Target, a bacterial response regulator receiver domain-containing protein: MKDQIQPLQILLLEDDDADVKAVQRTFKKAKIANPIIRAVDGVEGLEILRGTNGREKLNMPYLVLVDLNMPRMGGIDFIRELRADEELKKTIVFILTTSKSQEDKAKAYDLNVAGYIVKEVAGQDFLRLVELVDAYWRIVELPD

Starting antibody Fv: VH: EVQLQQSGPVLVKPGASVKISCKASGYTFTDYEMHWVRQSNGKSLEWIGRIFPLSGSTSYKHNFKDKASLTVDKSSSTAYMELHSLTSEDSAVYYCARRRLDYWGQGTTLTVSS VL: QAVVTQESALTTSPGETVTLTCRSSTGAVTTGHKANWVQEKPDHLFTGLIAGTTKRVPGVPARFSGSLIGDKAALTITGAQTEDEAIYFCALYDGDEAVFGGGTKLTVL

Co-folded model of the target and the binder:
């Protein structure tokens, strides 16, 4: 237990402050204390993951929650960049989006995302996502 | 200051191809997706597709997948749209715009005359 | 596929407050739709006004504001000016795709 001393960190890519607060409130209500690091888009997200442009690199363990619709670099391009990067290609990603498009869903799963959540049903789905994240951290054996 | 400068108007015959350019300045070109939109006679706007300049990654509206090809030249900060197998129905004004539609090119009028 | 609907035309007077709306056929417009507002003036001049529901593009006059009102996105012009006579398009993102409304012609008399 103490040999795995770093908590699982949540990198949240979301440019809308109200949506960020909704995620934070859901974690608080479910008593999930995992740190949330916010980026406003895919460019900032990559800077944090790579430790570039003056950012301190985010170290494992972490997973990413990503909105598809962000300024500059959207979520699909962000995930493509992750999968093309030898250090980042296995990053665990969950998508939070308004898109119900079968094309977007197919693109996302072709890029090996762990899950795809439609925001319009987010009340119950956010709670389930938080419970999934918490359960994932508690159940799985993480690589060193 | 952000600017998107498009190539000039084009008159072509049916069946031709055309390549429209969009030169960006005033920002980091590789940080922003470039979107392409057309406005047909009748004033509707249609989204065509987008390209992420850093990777060259593209996405197209389904009815433009065989019509349009998007590319970039990172060294000149220029996005390109090639339109294939033109018909009179493709006559429109074509625009480049950054993601979130905050800055637009001046438009390129395409006339396909039979 | 989503259909985005706007008023076809509205008329206002200088100094008045006018609100343009943007509705989606798939349900209520939320902050997740990242609504954009774009102004078209004569000779195909397009200018972004609002990029992401409420965020004014730099340099856009403060009289333009974006919001959600009920189940719609809204563009409000507080103290309309004669130069605000234009066509206004909203766009809602559906993944990578921007889905445009039909545009609202605003007349300022």
């Amino acid at each position: 237990m103490k040999d795995q001393i770093q908590p699982l960190q949540i990198l949240l890519l979301e440019d809308d402050d109200a949506d960020v607060k909704a995620v934070q409130r859901t974690f608080k209500k479910a008593k999930i204390a995992n740190p949330i690091i916010r980026a406003v888009d895919g460019v900032e997200g990559l800077e944090i993951l790579r430790g570039t442009n003056g950012r301190e690199k985010l170290n494992m363990p972490y997973l990413v929650l990503v909105d598809l619709n962000m300024p500059r670099m959207g979520g699909i391009d962000f995930i493509r960049e992750l999968r093309a990067d030898e250090e980042l290609k296995k990053t665990i990603v969950f998508i939070l989006t308004t898109s119900k498009s079968q094309e977007d869903k197919a693109k996302a799963y072709d890029l090996n995302v762990a899950g795809y959540i439609v925001k319009e049903v987010a009340g119950q789905d956010f709670l389930r996502l938080v419970e999934l994240v918490d359960a994932y951290w508690r159940i799985v054996e993480l690589p060193d | 200051e952000v600017q998107l400068q498009q190539s000039g108007p084009v008159l072509v015959k049916p069946g031709a191809s055309v390549k429209i350019s969009c030169k960006a300045s005033g920002y980091t070109f590789t940080d922003y997706e470039m979107h392409w939109v057309r406005q047909s006679n009748g004033k509707s706007l249609e989204w065509i597709g987008r390209i992420f300049p850093l990777s060259g990654s593209t996405s197209y509206k389904h009815n433009f997948k065989d019509k349009a090809s998007l590319t970039v030249d990172k060294s000149s900060s220029t996005a390109y749209m090639e339109l294939h197998s033109l018909t009179s129905e493709d006559s429109a004004v074509y625009y480049c715009a950054r993601r979130r539609l905050d800055y637009w090119g001046q438009g390129t009028t395409l006339t396909v005359s039979s | 596929q989503a259909v985005v609907t706007q008023e076809s035309a509205l008329t206002t007077s200088p100094g008045e407050t006018v609100t343009l709306t943007c509705r989606s056929s798939t349900g209520a417009v939320t902050t997740g739709h990242k609504a954009n507002w774009v102004q078209e003036k004569p000779d195909h001049l397009f200018t972004g006004l609002i990029a992401g529901t409420t965020k004014r593009v730099p340099g856009v006059p403060a009289r333009f504001s974006g919001s959600l009102i009920g189940d719609k996105a809204a563009l409000t012009i507080t103290g309309a000016q004669t130069e605000d006579e234009a066509i206004y398009f909203c766009a809602l993102y559906d993944g990578d795709e921007a889905v445009f409304g039909g545009g609202t012609k605003l007349t300022v008399l």

The site centred on the target's Asp67–Gly74 loop, flanked by an acidic patch (Glu14, Asp15, Asp16) and helices bearing Asp77, Arg80, Glu81, Asp104 and Lys107. Antibody residues carry the prefix H: (heavy) or L: (light) and are numbered sequentially along each chain; unprefixed residues belong to the target. All structures and binding effects were computed, and none was measured.

## Variant 1: H:D31Y

H:Asp31, in CDR-H1, packed against Val43 and formed a salt bridge with Arg72. The tyrosine variant was a poorer predicted binder than the starting design. It kept only the Val43 contact, and H:Arg100 lost its packing on Pro71. Removing the charge pair probably contributed.

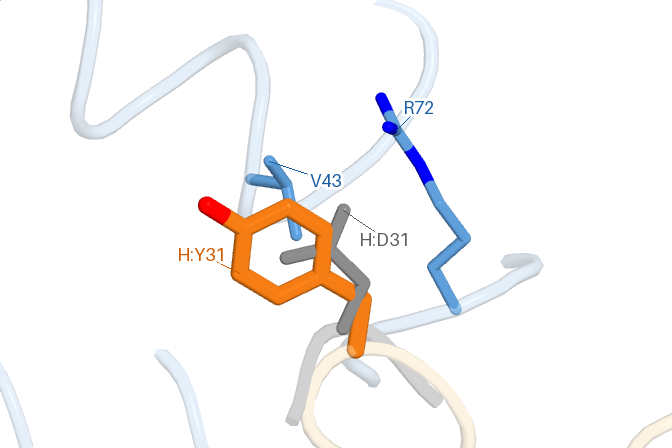
H:D31Y with Val43 and Arg72; in close-ups, the old side chain is gray, the new one orange and target residues blue. Only one of the repeated predictions is pictured each time, with dashes for its possible hydrogen bonds; the text follows the consensus of the predictions, so the two can differ.

## Variant 2: L:T26N

L:Thr26, in CDR-L1, only grazed Lys100. Asparagine was predicted to be tolerated. It made no steady contact, consistent with a peripheral position.

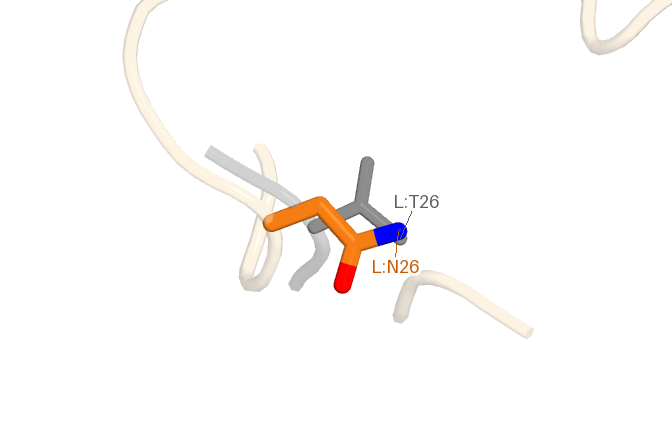
L:T26N, with no target residue close enough to be drawn.

## Variant 3: H:F52W+H:S55V+L:D94N

In CDR-H2, H:Phe52 packed on Met73 and Asp77, and H:Ser55 brushed Glu81. In CDR-L3, L:Asp94 hydrogen-bonded to Ser99 but lay near the like-charged Asp104. The combination was predicted to be advantageous and became the current lead.

H:Trp52 retained the packing and added a hydrogen bond to Glu81, which H:Val55 still scarcely reached. L:Asn94 kept the Ser99 bond without the negative charge. Either the added bond or reduced repulsion could have helped, but the mutations were not separated.

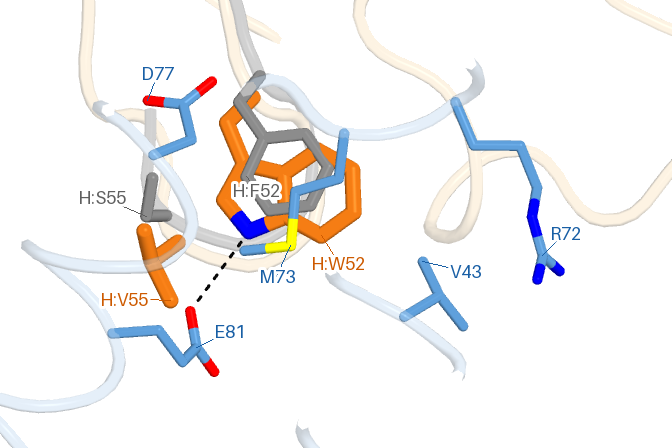
H:F52W+H:S55V with Val43, Arg72, Met73, Asp77 and Glu81.

## Variant 4: L:D96M

L:Asp96, in CDR-L3, formed a salt bridge with Lys107. Methionine was predicted to be damaging. It packed against Leu68, Ile76, Asp104 and Lys107, but H:Glu33 lost its hold on Arg72, Met73 and Gly74. The extra packing apparently could not offset losing these contacts and the salt bridge.

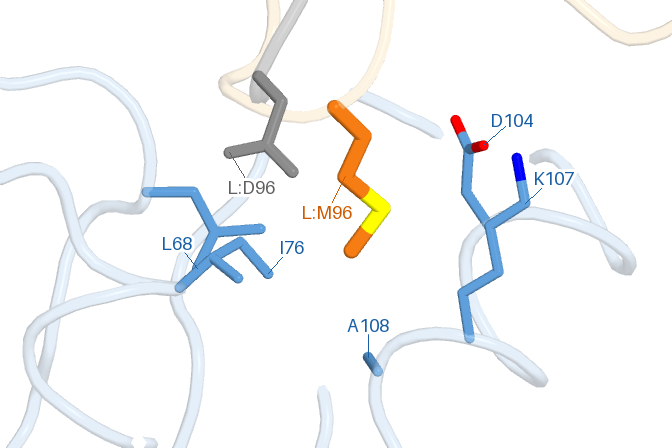
L:D96M with Leu68, Ile76, Asp104, Lys107 and Ala108.

## Variant 5: H:L54G

H:Leu54, in CDR-H2, made only glancing contact with Glu81. Glycine gave a better predicted binder, which became the current lead. The glycine itself contributed little contact, but H:Trp52 and H:Val55 now packed on Glu81, and the H:Val55 backbone hydrogen-bonded to it. A smaller, more flexible residue may have let the loop settle against the helix.

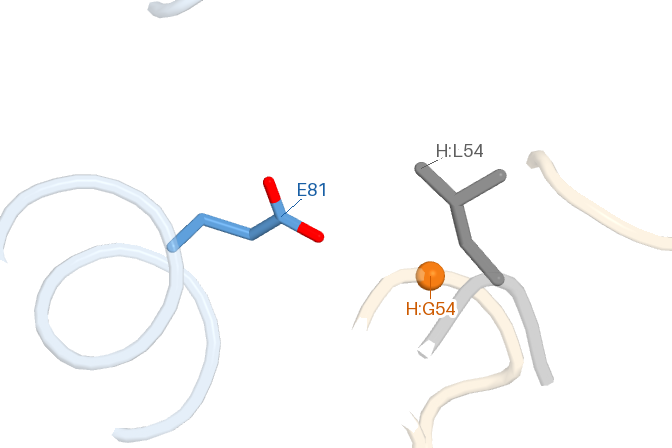
H:L54G with Glu81.

## Variant 6: H:R99Q

H:Arg99, in CDR-H3, hydrogen-bonded to the backbone of Leu68 and Met70 and packed on Pro71 and Arg72. The glutamine variant was a much poorer predicted binder. It retained the Met70 and Pro71 contacts but not those with Leu68 or Arg72. H:Tyr32 and H:Glu33 also lost contacts with Arg72, while H:Asp31 and H:Trp52 gained them, suggesting an unfavourable rearrangement around this residue.

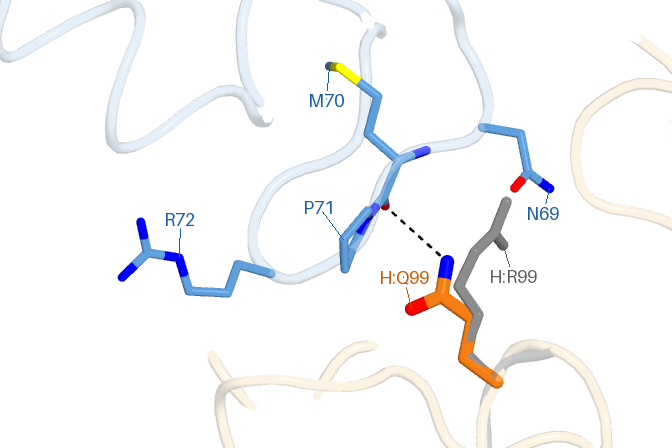
H:R99Q with Asn69, Met70, Pro71 and Arg72, the old binder overlaid on the new pose.

## Variant 7: L:K55R

L:Lys55, in CDR-L2, formed a salt bridge and a hydrogen bond with Asp15. Predicted binding was essentially unchanged with arginine. The new side chain hardly reached Asp15, so this pairing seemed dispensable.

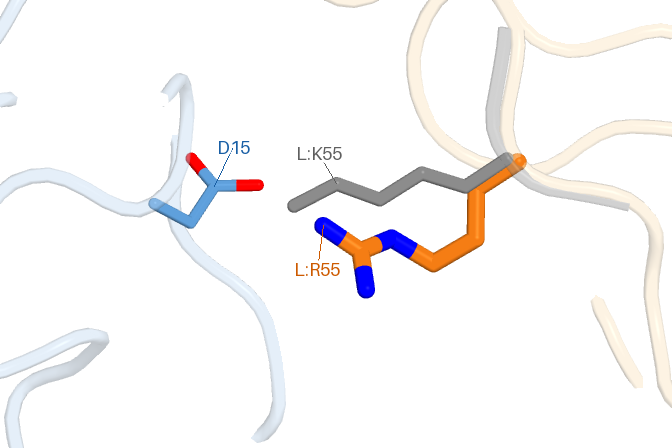
L:K55R with Asp15.

## Variant 8: H:W52I+H:V55Y+H:R99G

H:Trp52 packed on Met73, Asp77 and Glu81, H:Val55 engaged Glu81, and H:Arg99 held the Leu68–Arg72 stretch. Replacing all three was predicted to be strongly damaging. The pose shifted: H:Ile52 only skimmed the target, H:Tyr55 packed on Met73 and Asp77, and H:Gly99 made no steady contact. Shrinking two central side chains plausibly undermined the fit, although no single mutation could be blamed.

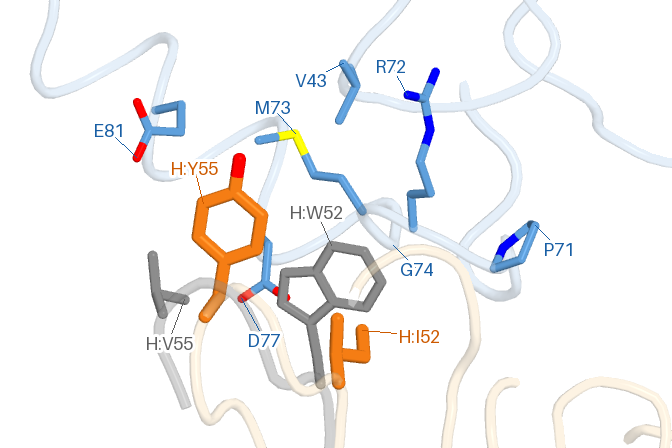
H:W52I+H:V55Y with Val43, Pro71, Arg72, Met73, Gly74, Asp77 and Glu81, the old binder overlaid on the new pose.

## Variant 9: H:W52R

H:Trp52 lay across Met73, Asp77 and Glu81, hydrogen-bonding to the last. Arginine made a poorer predicted binder. It kept the Met73 packing but bonded to the backbone of Leu68 and Met70 instead of engaging the acidic helix, and the pose shifted. A broad aromatic ring probably suited this surface better than a flexible cation.

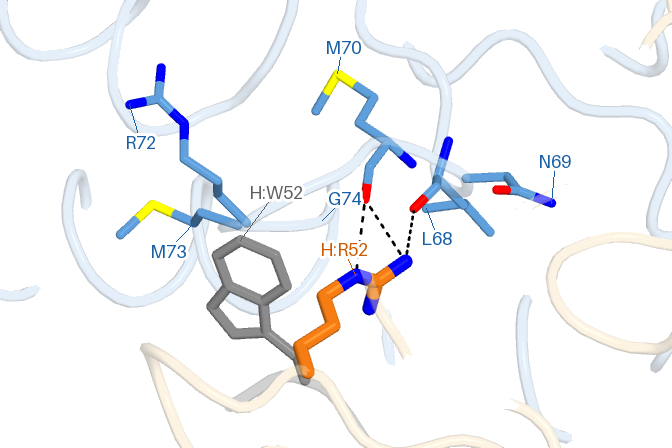
H:W52R with Leu68, Asn69, Met70, Arg72, Met73 and Gly74, the old binder overlaid on the new pose.

## Variant 10: L:G95A

L:Gly95, in CDR-L3, lightly touched Leu68, Thr97, Ser99 and Asp104. Alanine was predicted to be neutral. It packed on Leu68 and made a backbone hydrogen bond to Asp104, gains perhaps cancelled by losses such as L:Asp96 packing on Ile76.

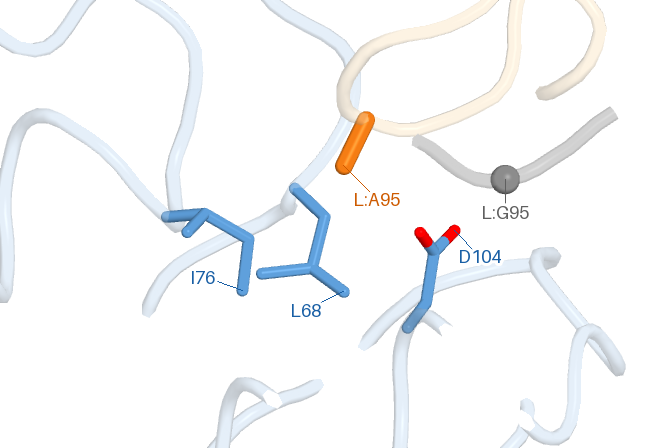
L:G95A with Leu68, Ile76 and Asp104, the old binder overlaid on the new pose.

## Variant 11: H:D31Y+L:K55S+L:G95Y

In the current lead, H:Asp31 merely brushed Val43 and Arg72, L:Lys55 paired with Asp15, and L:Gly95 sat loosely near Leu68. Together, the mutations were predicted to be tolerated.

H:Tyr31 remained marginal, with no salt bridge left to lose, unlike in variant 1. L:Ser55 made no steady contact. L:Tyr95 packed on Leu68, Ile76, Asp104, Lys107, Ala108 and Tyr116, while H:Arg100 lost a hydrogen bond to Asn69. There was evidently room for a ring, but gains and losses may have balanced.

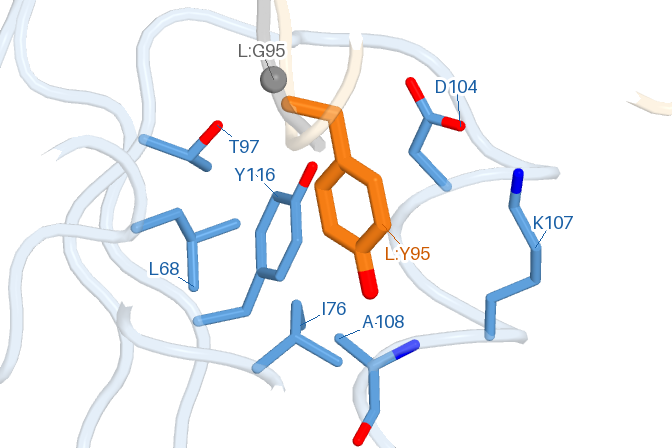
L:G95Y with Leu68, Ile76, Thr97, Asp104, Lys107, Ala108 and Tyr116.

## Variant 12: H:R50K+H:G54R+L:G32N

H:Arg50, in CDR-H2, paired with Asp77 close to Arg80. H:Gly54 grazed Glu81, and L:Gly32, in CDR-L1, grazed Asp19, Asn69, Thr98 and Lys119. This variant was a poorer predicted binder.

H:Lys50 kept the salt bridge, and L:Asn32 engaged Thr98 and Lys119. H:Arg54 paired with Glu81 but approached the target's own Arg50. The Glu81 contacts gained in variant 5 disappeared, making bulk at H:54 a plausible but unisolated cause.

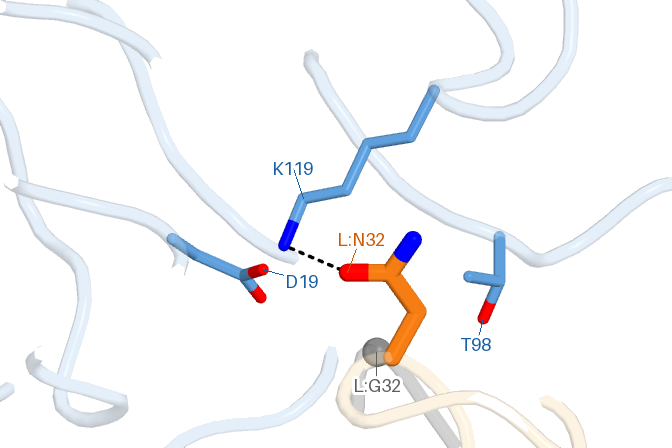
L:G32N with Asp19, Thr98 and Lys119.

## Variant 13: H:R99P

H:Arg99 bonded to the Leu68 and Met70 backbone and rested on Pro71 and Arg72. Proline was predicted to be advantageous, and this variant became the current lead. The hydrogen bonds were lost, but packing on both Pro71 and Arg72 survived, unlike with glutamine or glycine, and H:Glu33 gained packing on Arg72. Fit against this loop, perhaps aided by proline's rigidity, thus seemed more important than charge.

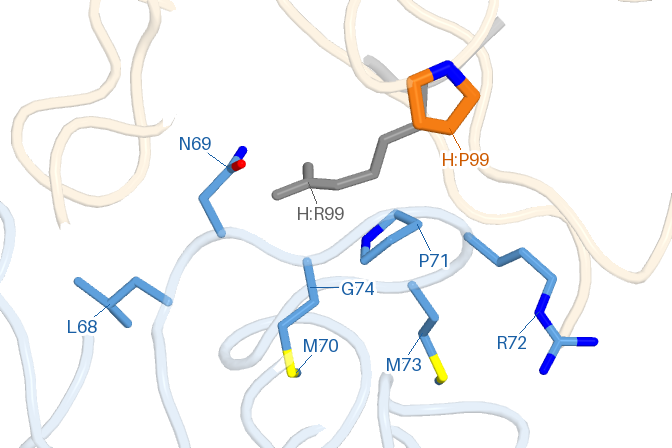
H:R99P with Leu68, Asn69, Met70, Pro71, Arg72, Met73 and Gly74.

## Variant 14: L:N94D

L:Asn94 made a backbone hydrogen bond to Ser99. Restoring aspartate left predicted binding about the same. That bond was lost, as was the salt bridge between L:Glu97 and Lys107, and L:Asp94 only skirted Asp104. This hinted that the heavy-chain mutations mattered more in variant 3, although the background had since changed.

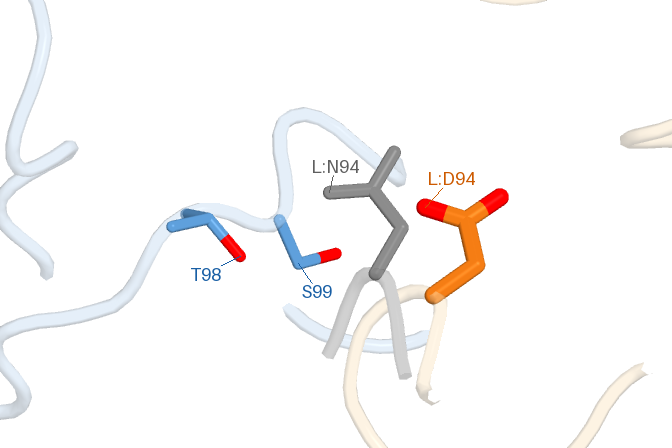
L:N94D with Thr98 and Ser99.

## Variant 15: H:D31S

H:Asp31 still lay at the fringe of Val43 and Arg72. Serine was predicted to be tolerated. Its contacts were equally faint, suggesting that the charge no longer contributed much.

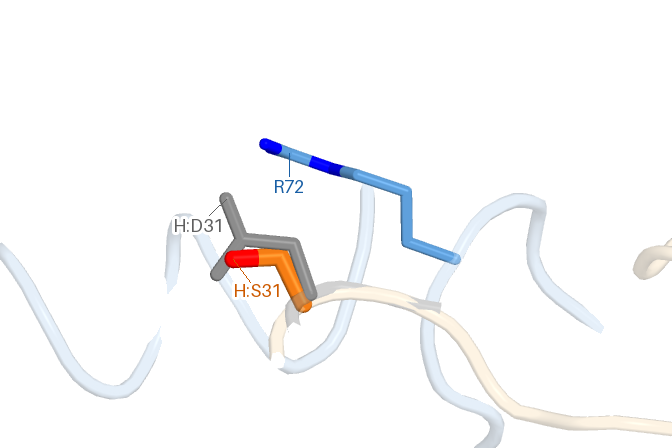
H:D31S with Arg72.

## Variant 16: L:Y93F

L:Tyr93, in CDR-L3, packed on Asn69. Phenylalanine was predicted to be neutral. It preserved that packing, so the hydroxyl appeared unnecessary.

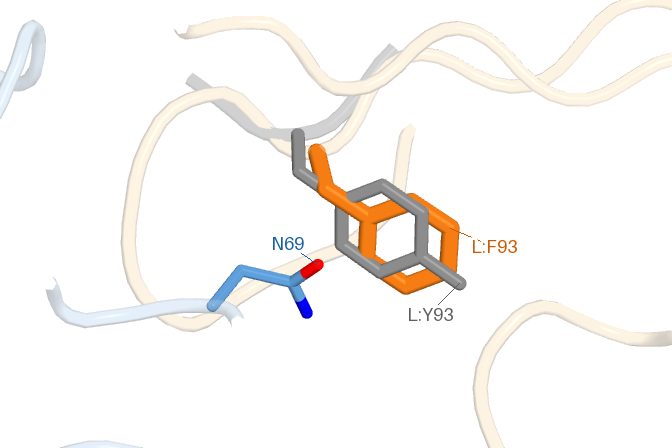
L:Y93F with Asn69.

## Final design and target preferences

The best design was variant 13, carrying H:F52W+H:L54G+H:S55V+H:R99P+L:D94N. It was a far better predicted binder than the starting design, with a confidently modelled interface.

Final sequences: VH: EVQLQQSGPVLVKPGASVKISCKASGYTFTDYEMHWVRQSNGKSLEWIGRIWPGVGSTSYKHNFKDKASLTVDKSSSTAYMELHSLTSEDSAVYYCARPRLDYWGQGTTLTVSS VL: QAVVTQESALTTSPGETVTLTCRSSTGAVTTGHKANWVQEKPDHLFTGLIAGTTKRVPGVPARFSGSLIGDKAALTITGAQTEDEAIYFCALYNGDEAVFGGGTKLTVL

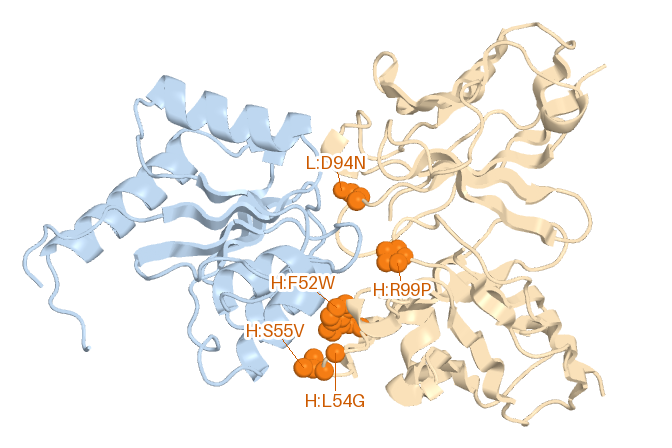
The final complex, with the target pale blue, the binder pale orange and side chains that differ from the start as orange spheres.

The predictions favoured a close fit around the target's Asn69–Gly74 stretch, with proline at H:99 against Pro71 and Arg72, supported by H:Tyr32 and H:Glu33. Against Met73 and the Asp77–Glu81 helix, they favoured tryptophan at H:52 and glycine at H:54, in a loop that also carried H:Val55. An acid at L:96 paired with Lys107, and a phenyl ring at L:93 sufficed for Asn69. L:Lys34 and H:Arg100 met the acidic patch, though neither was mutated, and a basic H:50 paired with Asp77.

The predictions disfavoured glutamine at H:99, arginine at H:52, methionine at L:96 and bulk at H:54, and a recurring feature of poorer variants was loss of the backbone bond between H:Glu33 and Arg72. The substitutions tried at L:26, L:55, L:95 and, in later leads, H:31 brought no predicted gain, even where they added contacts.